Student: This site on an anti-sigma factor antagonist from Embleya mixes greasy helical surface with acidic loops and exposed arginines. How can a minibinder cover the nonpolar parts while satisfying the polar groups among them?

The target sequence is: MSSRRPHTRRPAPAATARRPGRRHRETATHLRVRVTPYGDRLLVRVSGEIDIDSAPLLRSALDTALDHGAPRVDVDMRGVTFCDSTALHVLLRARTKAAQSRVGLALAPGDRVRRILAITNTAHLFAPLAVPLRP

The starting binder is: NEDLRESANIIFEFYELYIDNKFKDKKEIKKVFKEKKKEIKEIAKKNPEYPEEFKEIIRMFDSLYKKIMKQ

Predicted complex (target, then binder):
């Protein structure tokens, strides 16, 4: 019983492909950050795992978005499947930078990030990003 | 509760020192970690109504420390 795809293996890695199997703690293999404009804002969508290896990627993406010149950056973290104290660190730093740059920052934390914000009593520091609950 | 946020700030400041290369060596990292973890434990003693939250904060700090020391 085959999968019915005639040749489903990729013949060569694409420029956008991330390869599992690299040394885990020295790569950001499980975090994706996408930045897209919408209206006069930027949307930063975050998915995957935030830890000591991937936090610099998120920090750099947020720094770039906040320096872009848009009056507001919206951060959607509902796709985060794991996070630790490095996520809190990146978010608190982004809040300070947004205030210094006079850029609005709003956050949809999702379950994993919301939990860290709740146990540390820091959720009120972030403006909520209104997101649809279901389609 | 401001003490939960203060405990998180202790972790934040510790990680800032690490990413800014302010520690001389791993011996200093261990010393400062132990000092800061003790501070969080003292804060937790003053807040017996939040035992699970402080337990999780300390677990997060332990996990961060372990990852730093593996670098």
């Amino acid at each position: 019983m085959s999968s019915r795809r005639p040749h489903t293996r990729r013949p060569a890695p694409a420029a956008t492909a991330r390869r599992p199997g690299r040394r885990h703690r020295e790569t950001a293999t499980h975090l994706r950050v996408r930045v897209t404009p919408y209206g006069d804002r930027l949307l930063v969508r975050v998915s995957g795992e935030i830890d000591i290896d991937s936090a610099p990627l998120l920090r750099s993406a947020l720094d770039t978005a906040l320096d872009h010149g848009a009056p507001r950056v919206d951060v959607d973290m509902r796709g985060v499947t794991f996070c630790d104290s490095t996520a809190l660190h990146v978010l608190l730093r982004a809040r300070t930078k947004a205030a210094q740059s006079r850029v609005g920052l709003a956050l949809a934390p999702g379950d994993r990030v919301r939990r860290i914000l709740a146990i540390t009593n820091t959720a009120h520091l972030f403006a909520p990003l209104a997101v649809p609950l279901r389609p | 509760n401001e003490d939960l946020r203060e405990s998180a700030n202790i972790i934040f400041e510790f990680y800032e020192l690490y990413i800014d290369n302010k520690f001389k060596d791993k011996k200093e990292i261990k010393k400062v970690f132990k000092e800061k973890k003790k501070e969080i434990k003292e804060i937790a003693k003053k807040n017996p109504e939040y035992p699970e939250e402080f337990k999780e904060i300390i677990r997060m700090f332990d996990s961060l420390y372990k990852k730093i020391m593996k670098q």

Tutor: It begins with two helices against the site. Its first helix runs from the target's Thr120 and Asn121 past His89 to Ile52, and its third lies across the target's Ile116 and Ile119. Every structure and binding effect we discuss is a computational prediction, not a measurement. Each mutant is compared with the template, meaning the best design so far.

Student: What happens with Tyr18 to His, Ile19 to Val and Met60 to Glu?

Tutor: A large predicted loss, with no reliable placement of the binder. Tyr18 and Ile19 only graze the target, whereas Met60, in the third helix, rests on the target's Ile116 and Ile119. A carboxylate would suit that greasy spot poorly, though any of the replacements could contribute.

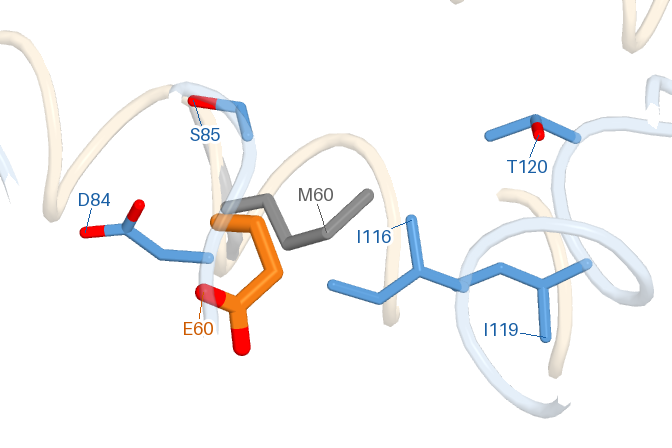
Met60 to Glu, overlaid on the template's pose near target Ile116 and Ile119, with the old side chain gray, the new one orange and target residues blue. These views use one predicted model apiece and draw its polar contacts as dashes; the text follows the consensus of the predictions, so the two can differ.

Student: And Leu4 to Gln, Phe12 to Tyr and Glu16 to Pro, all in the first helix?

Tutor: They are expected to reduce affinity sharply. In the template, Leu4 touches the target's Thr120 and Asn121, Phe12 covers its His89 and Leu92, and Glu16 hydrogen-bonds to that histidine. The mutant's arrangement is uncertain. Proline cannot make that side-chain bond and tends to disrupt helices, making it a plausible suspect.

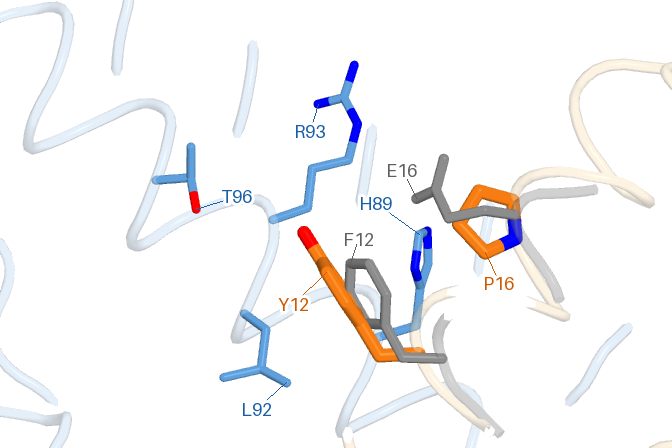
Phe12 to Tyr and Glu16 to Pro, with target His89, Leu92 and Arg93.

Student: What about Leu4 to Gln alone?

Tutor: That brings a predicted gain. Glutamine keeps leucine's contacts with the target's Thr120 and Asn121 and adds a hydrogen bond to the backbone of its Ile119, which the binder's Ile57 now also touches. The amide seems to satisfy a polar group that leucine cannot. The previous loss therefore probably involves the other replacements. This mutant becomes the template.

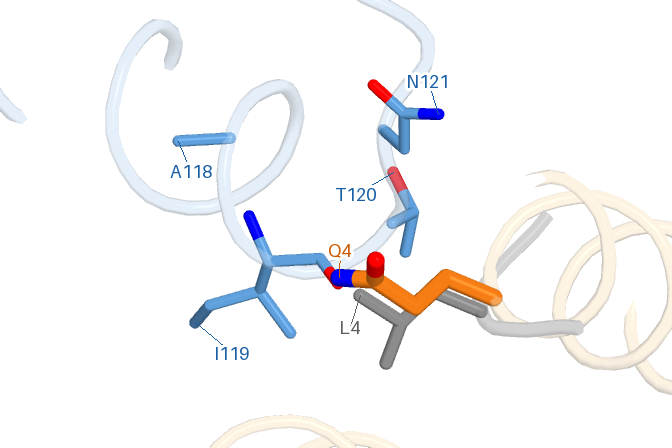
Leu4 to Gln, with target Ile119, Thr120 and Asn121.

Student: From there, what do Tyr15 to Lys, Glu53 to Lys and Met60 to Leu do?

Tutor: The predicted loss is large, and no dependable complex emerges. Tyr15, in the first helix, normally spans the target's Ile52, Thr86 and His89. Met60 meets the target's Ile116, and Glu53 just brushes its Ile119. Losing the broad ring could matter, but this mutant cannot separate the effects.

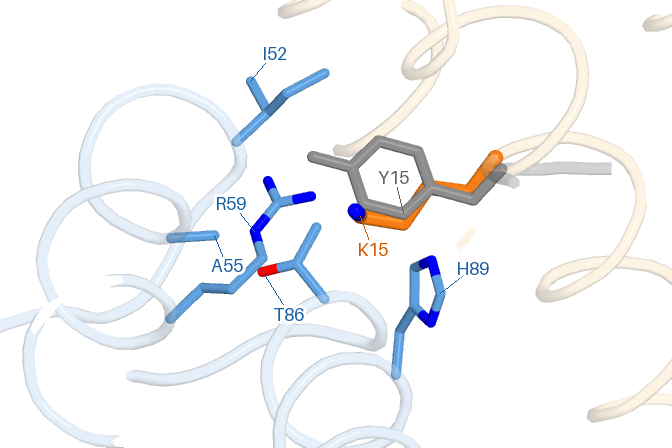
Tyr15 to Lys, with target Ile52, Thr86 and His89.

Student: Suppose we take Gln4 to Met, Tyr18 to Lys and Leu64 to Ser.

Tutor: Affinity is expected to fall steeply, and the binding mode is unresolved. Methionine lacks the amide that bonds to the target's Ile119 backbone. Tyr18 and Leu64 hardly reach the target, although a small polar serine might weaken the binder's own helix packing.

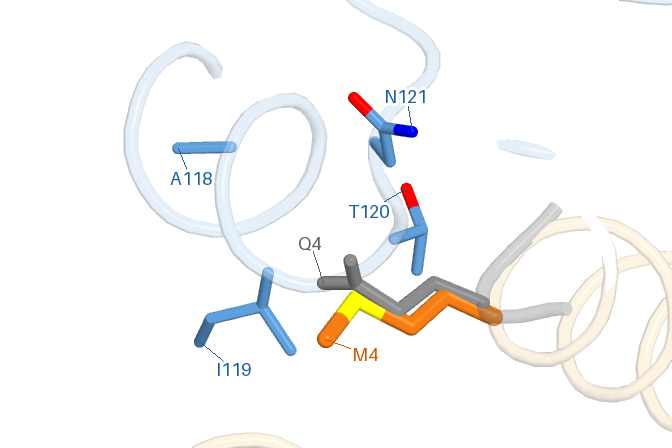
Gln4 to Met, with target Ile119, Thr120 and Asn121.

Student: How does Tyr15 to Lys fare by itself?

Tutor: It gives a large predicted loss, enough on its own to leave the docking uncertain. I infer that a thin, flexible chain with a charged tip cannot replace a flat ring across the target's Ile52, Thr86 and His89.

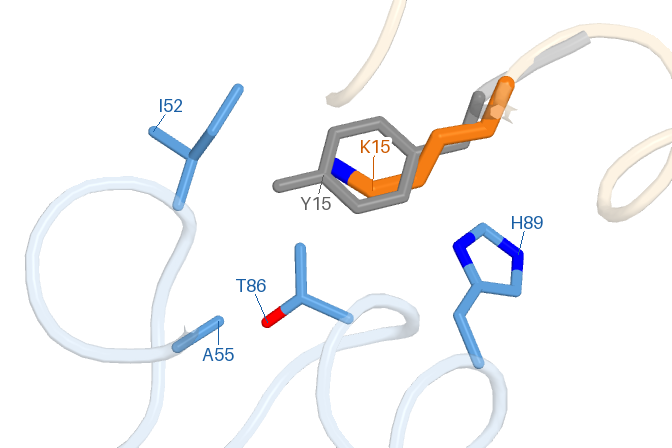
Tyr15 to Lys, with target Ile52, Ala55, Thr86 and His89.

Student: What of Arg5 to Met, Glu16 to Leu and Glu56 to Asp?

Tutor: Together they are expected to reduce affinity greatly, leaving no trustworthy pose. All alter polar partners of the target: Arg5 hydrogen-bonds to its His124, Glu16 to its His89, and Glu56, in the third helix, forms a salt bridge with its Arg115. The two nonpolar replacements cannot supply those bonds.

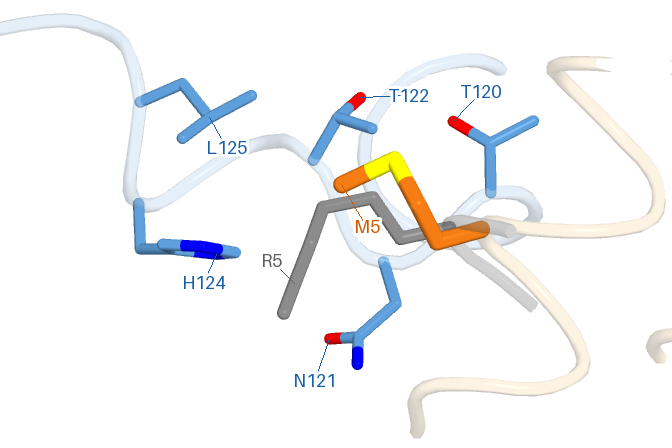
Arg5 to Met, with target Thr120, Thr122 and His124.

Student: And just Glu56 to Asp?

Tutor: A predicted loss, though a less severe one. Aspartate still touches the target's Ile119, but the salt bridge to Arg115 disappears. The charge is unchanged and the chain is one methylene shorter, so reach appears to matter. We keep Glu56.

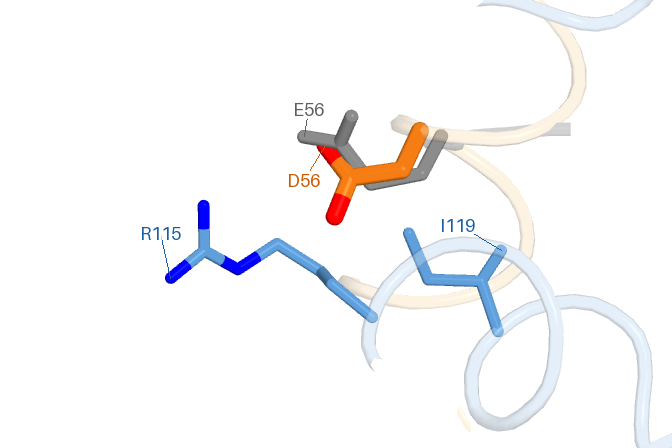
Glu56 to Asp, with target Arg115 and Ile119.

Student: How about Glu2 to Arg, Arg5 to His and Ile57 to Ala?

Tutor: Here the predicted loss is large, with the binder's position in doubt. Glu2 is peripheral, and histidine may not reproduce Arg5's contacts with the target's Thr122 and His124. Ile57 lies against the target's Ile119 and Thr120, where alanine could leave a gap. Their shares are unknown.

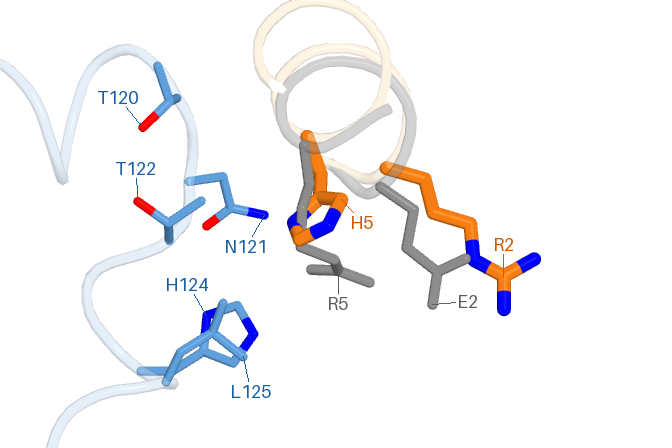
Arg5 to His and Glu2 to Arg, with target Asn121, Thr122 and His124.

Student: What follows from Phe12 to Ala, Lys67 to Asn and Ile68 to Leu?

Tutor: These are expected to reduce affinity. Ala12 stays against the target's His89, with a backbone hydrogen bond, but loses the ring's contacts with Leu92 and Arg93. Asn67 still touches the target's Ile52 but gives up lysine's salt bridge to Asp84, and the binder's Glu16 loses its bond to His89.

There are new contacts too: Leu68 settles against the target's Ile52, Ala8 reaches its Leu88, and Tyr15 touches its Ala55 and bonds to the Ile52 backbone. Apparently these do not compensate.

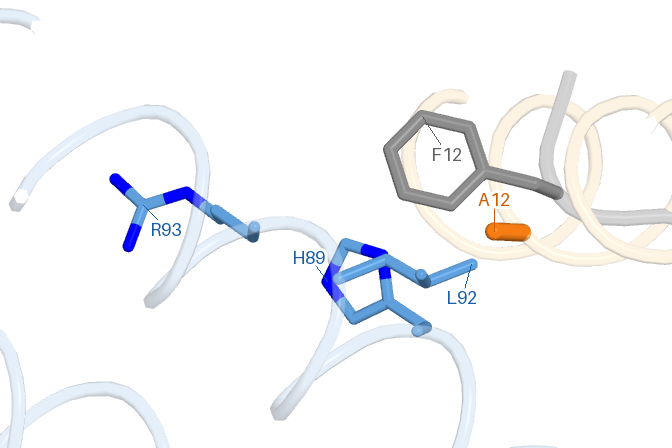
Phe12 to Ala, with target His89, Leu92 and Arg93.

Student: Consider Gln4 to Glu, Glu53 to Lys and Glu56 to Phe.

Tutor: A large loss is predicted, without a credible bound structure. Charged glutamate cannot donate a hydrogen bond as Gln4 probably does to the target's Ile119 backbone, and phenylalanine cannot pair with the charge on its Arg115. Both are possible causes, and Lys53 is not cleared either.

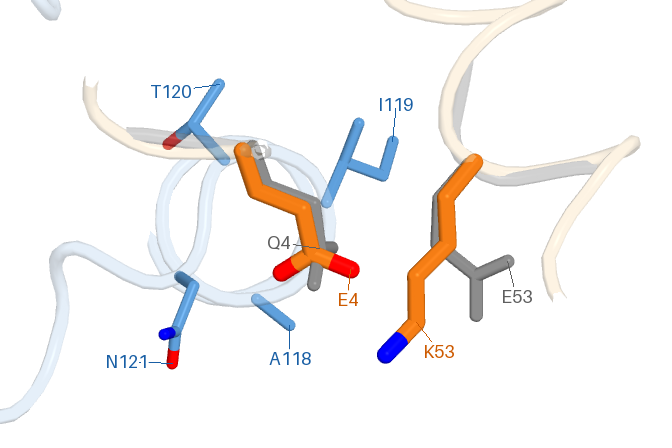
Gln4 to Glu and Glu53 to Lys, overlaid on the template's pose near target Ile119 and Asn121.

Student: And Gln4 to Ile, Arg5 to Lys and Phe12 to Ile?

Tutor: Expected affinity drops sharply, and the complex is poorly defined. Ile4 has no amide for the target's backbone, Lys5 keeps the charge but changes the group facing its His124, and Ile12 offers less surface to its His89 and Leu92. Both isoleucines are also beta-branched, which helices accommodate less readily than glutamine or leucine.

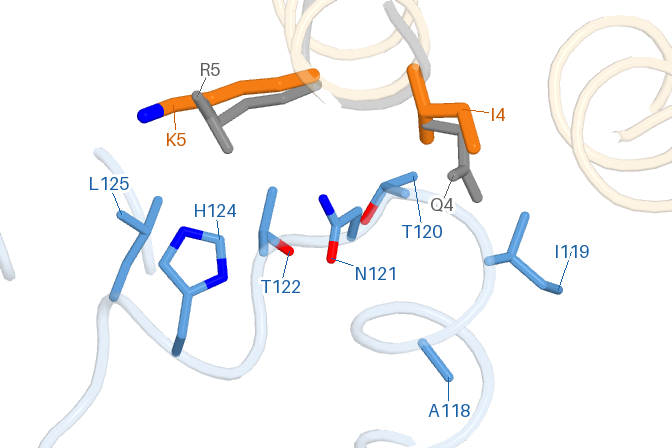
Arg5 to Lys and Gln4 to Ile, overlaid on the template's pose near target Ile119, Thr120 and His124.

Student: What about Tyr15 to Arg, Glu56 to Lys and Met60 to Lys?

Tutor: They produce a large predicted loss and no settled orientation. Judged from the template, they remove the ring beside the target's His89, face its Arg115 with a like charge, and put another charge against its nonpolar Ile116. Any of these could be costly.

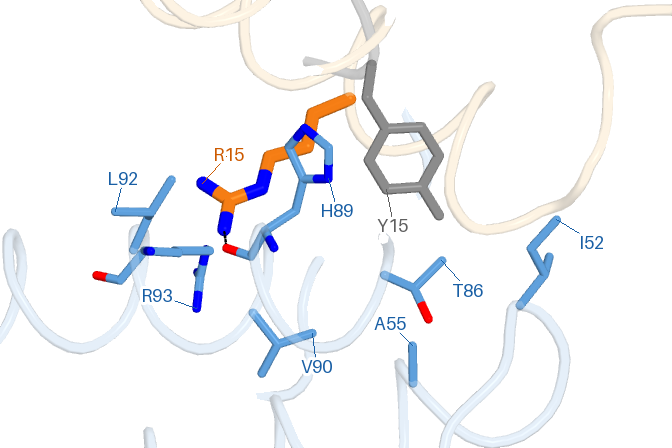
Tyr15 to Arg, with target Ile52, Thr86 and His89.

Student: What is predicted for Phe12 to Asn, Ile57 to Leu and Lys67 to Leu?

Tutor: A large loss, with contacts too uncertain to read. Asparagine is small and polar for the patch around the target's Leu92. Leu57 changes the shape presented to its Ile119 and Thr120, and Leu67 cannot form the salt bridge to its Asp84.

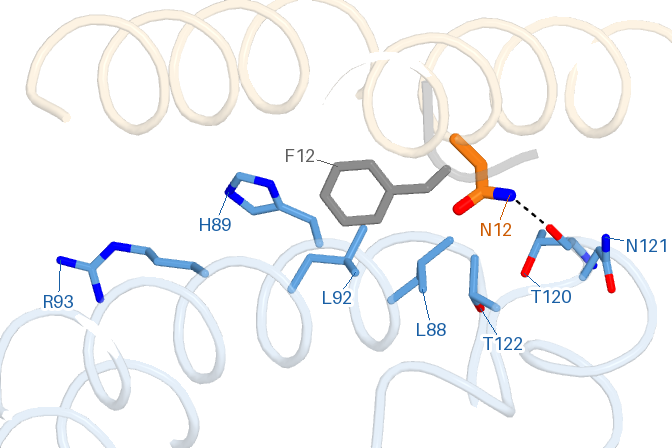
Phe12 to Asn, with target Leu88, His89 and Leu92.

Student: And Tyr15 to Leu alone?

Tutor: This is expected to reduce affinity greatly, and the binder finds no convincing position. Since both leucine and lysine give large losses here, an unwanted charge cannot be the whole explanation. The target's Ile52, Thr86 and His89 seem to need tyrosine's breadth, and possibly its hydroxyl.

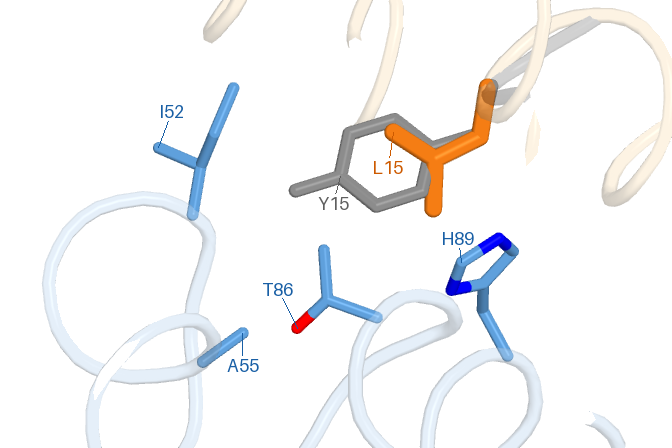
Tyr15 to Leu, overlaid on the template's pose near target Ile52, Thr86 and His89.

Student: What does Arg5 to Leu do?

Tutor: Predicted affinity is essentially unchanged. The contacts with the target's Thr122 and His124 go, while the backbone-to-backbone hydrogen bond with Thr120 remains. The arginine side chain thus looks dispensable, which weakens the case against position 5 in the earlier combinations. Without a gain, the template retains Arg5.

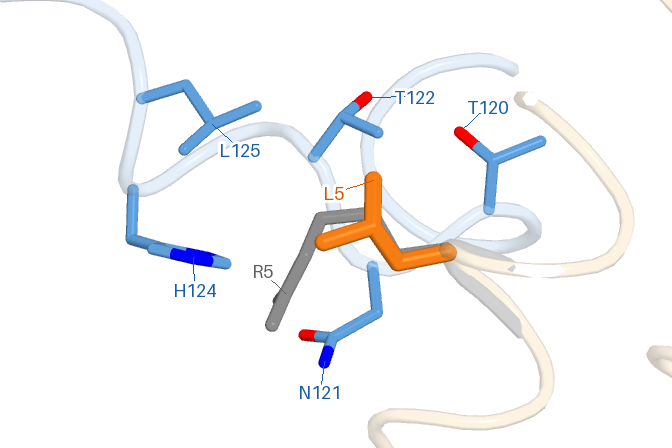
Arg5 to Leu, with target Thr120, Thr122 and His124.

Student: Then how do Arg5 to Gln, Phe12 to Leu and Ile57 to Thr fare?

Tutor: The result is a large predicted loss, with no firm model of the complex. Because position 5 tolerates leucine, I suspect the others more. Leu12 removes the ring over the target's His89 and Leu92, and Thr57 brings a hydroxyl toward its Ile119. Neither replacement is tested alone.

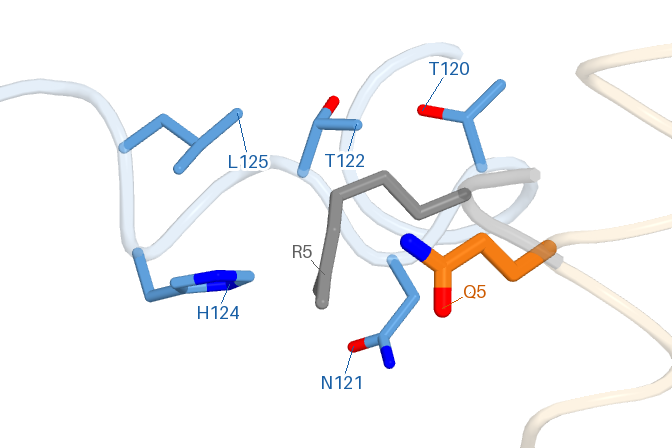
Arg5 to Gln, with target Thr120, Thr122 and His124.

Student: What about Gln4 to Leu, Tyr15 to Lys and Lys67 to Arg?

Tutor: They are expected to reduce affinity severely, again without a reliable pose. Lys15 does that by itself, and Leu4 undoes the earlier predicted gain. We learn little about whether Arg67 could serve the target's Ile52 and Asp84 as lysine does.

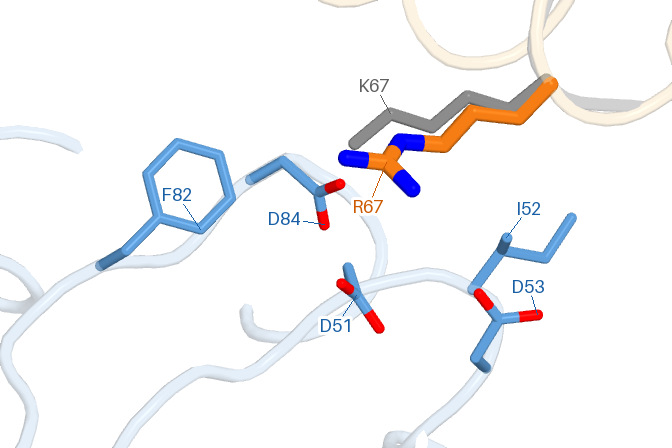
Lys67 to Arg, overlaid on the template's pose near target Asp51, Ile52 and Asp84.

Student: And Glu16 to Asp, Ser63 to Tyr and Gln71 to Lys?

Tutor: This combination is expected to enhance affinity, and becomes the template. Asp16 preserves the hydrogen bond to the target's His89. In the third helix, Ser63 has no steady partner, but Tyr63 reaches the target's Phe82 and Asp84. At the binder's tail, Gln71 only skims the target's Ile52 and Asp53, whereas Lys71 lies along the isoleucine and forms a salt bridge with the aspartate.

The binder's Phe12 also gains the target's Ser85 and Leu88. Against that, Lys67 loses its bridge to Asp84, pairing with the target's Asp51 instead, and Arg5 approaches the like charge of the target's Arg95. Wider coverage of the loops plausibly outweighs these costs, but no single replacement can take the credit.

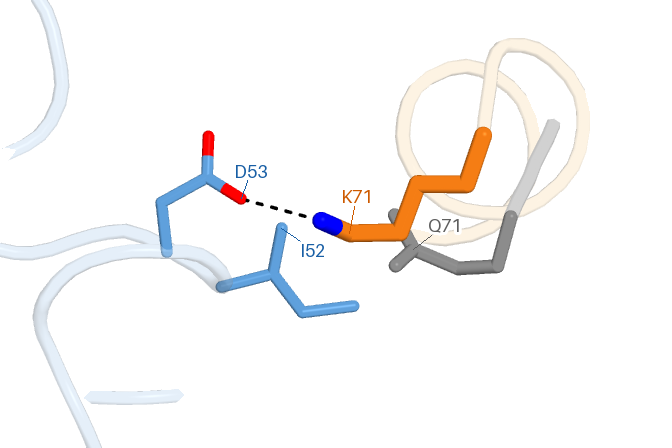
Gln71 to Lys, with target Ile52 and Asp53.

Student: Which design is best overall?

Tutor: That one, carrying Leu4 to Gln, Glu16 to Asp, Ser63 to Tyr and Gln71 to Lys. It shows a large predicted gain over the start, with a confidently modelled interface.

Its sequence is: NEDQRESANIIFEFYDLYIDNKFKDKKEIKKVFKEKKKEIKEIAKKNPEYPEEFKEIIRMFDYLYKKIMKK

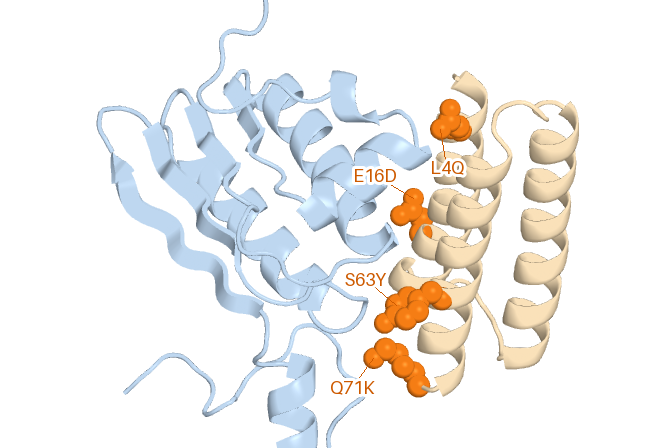
The whole final complex, with the target pale blue, the binder pale orange and side chains that differ from the start as orange spheres.

Student: So what does this target want from a binder?

Tutor: Single replacements give the firmest evidence. The predictions favor tyrosine at binder position 15 across the target's Ile52, Thr86 and His89, glutamine at 4 to bond with its Ile119 backbone, and glutamate at 56, long enough to reach its Arg115. Position 5 contributes a backbone bond and accepts leucine as well as arginine.

Combined replacements suggest, less certainly, keeping phenylalanine at 12 over the target's His89 and Leu92, an acid at 16 for His89, and nonpolar Ile57 and Met60 beside its Ile116-to-Thr120 stretch. They also favor tyrosine at 63 near the target's Phe82, and lysines at 67 and 71 that lie along its Ile52 and end at its aspartates.

The predictions argue against trading Tyr15 for leucine or lysine and against shortening Glu56. More tentatively, they discourage shrinking Phe12, charging position 60 or putting proline in the first helix.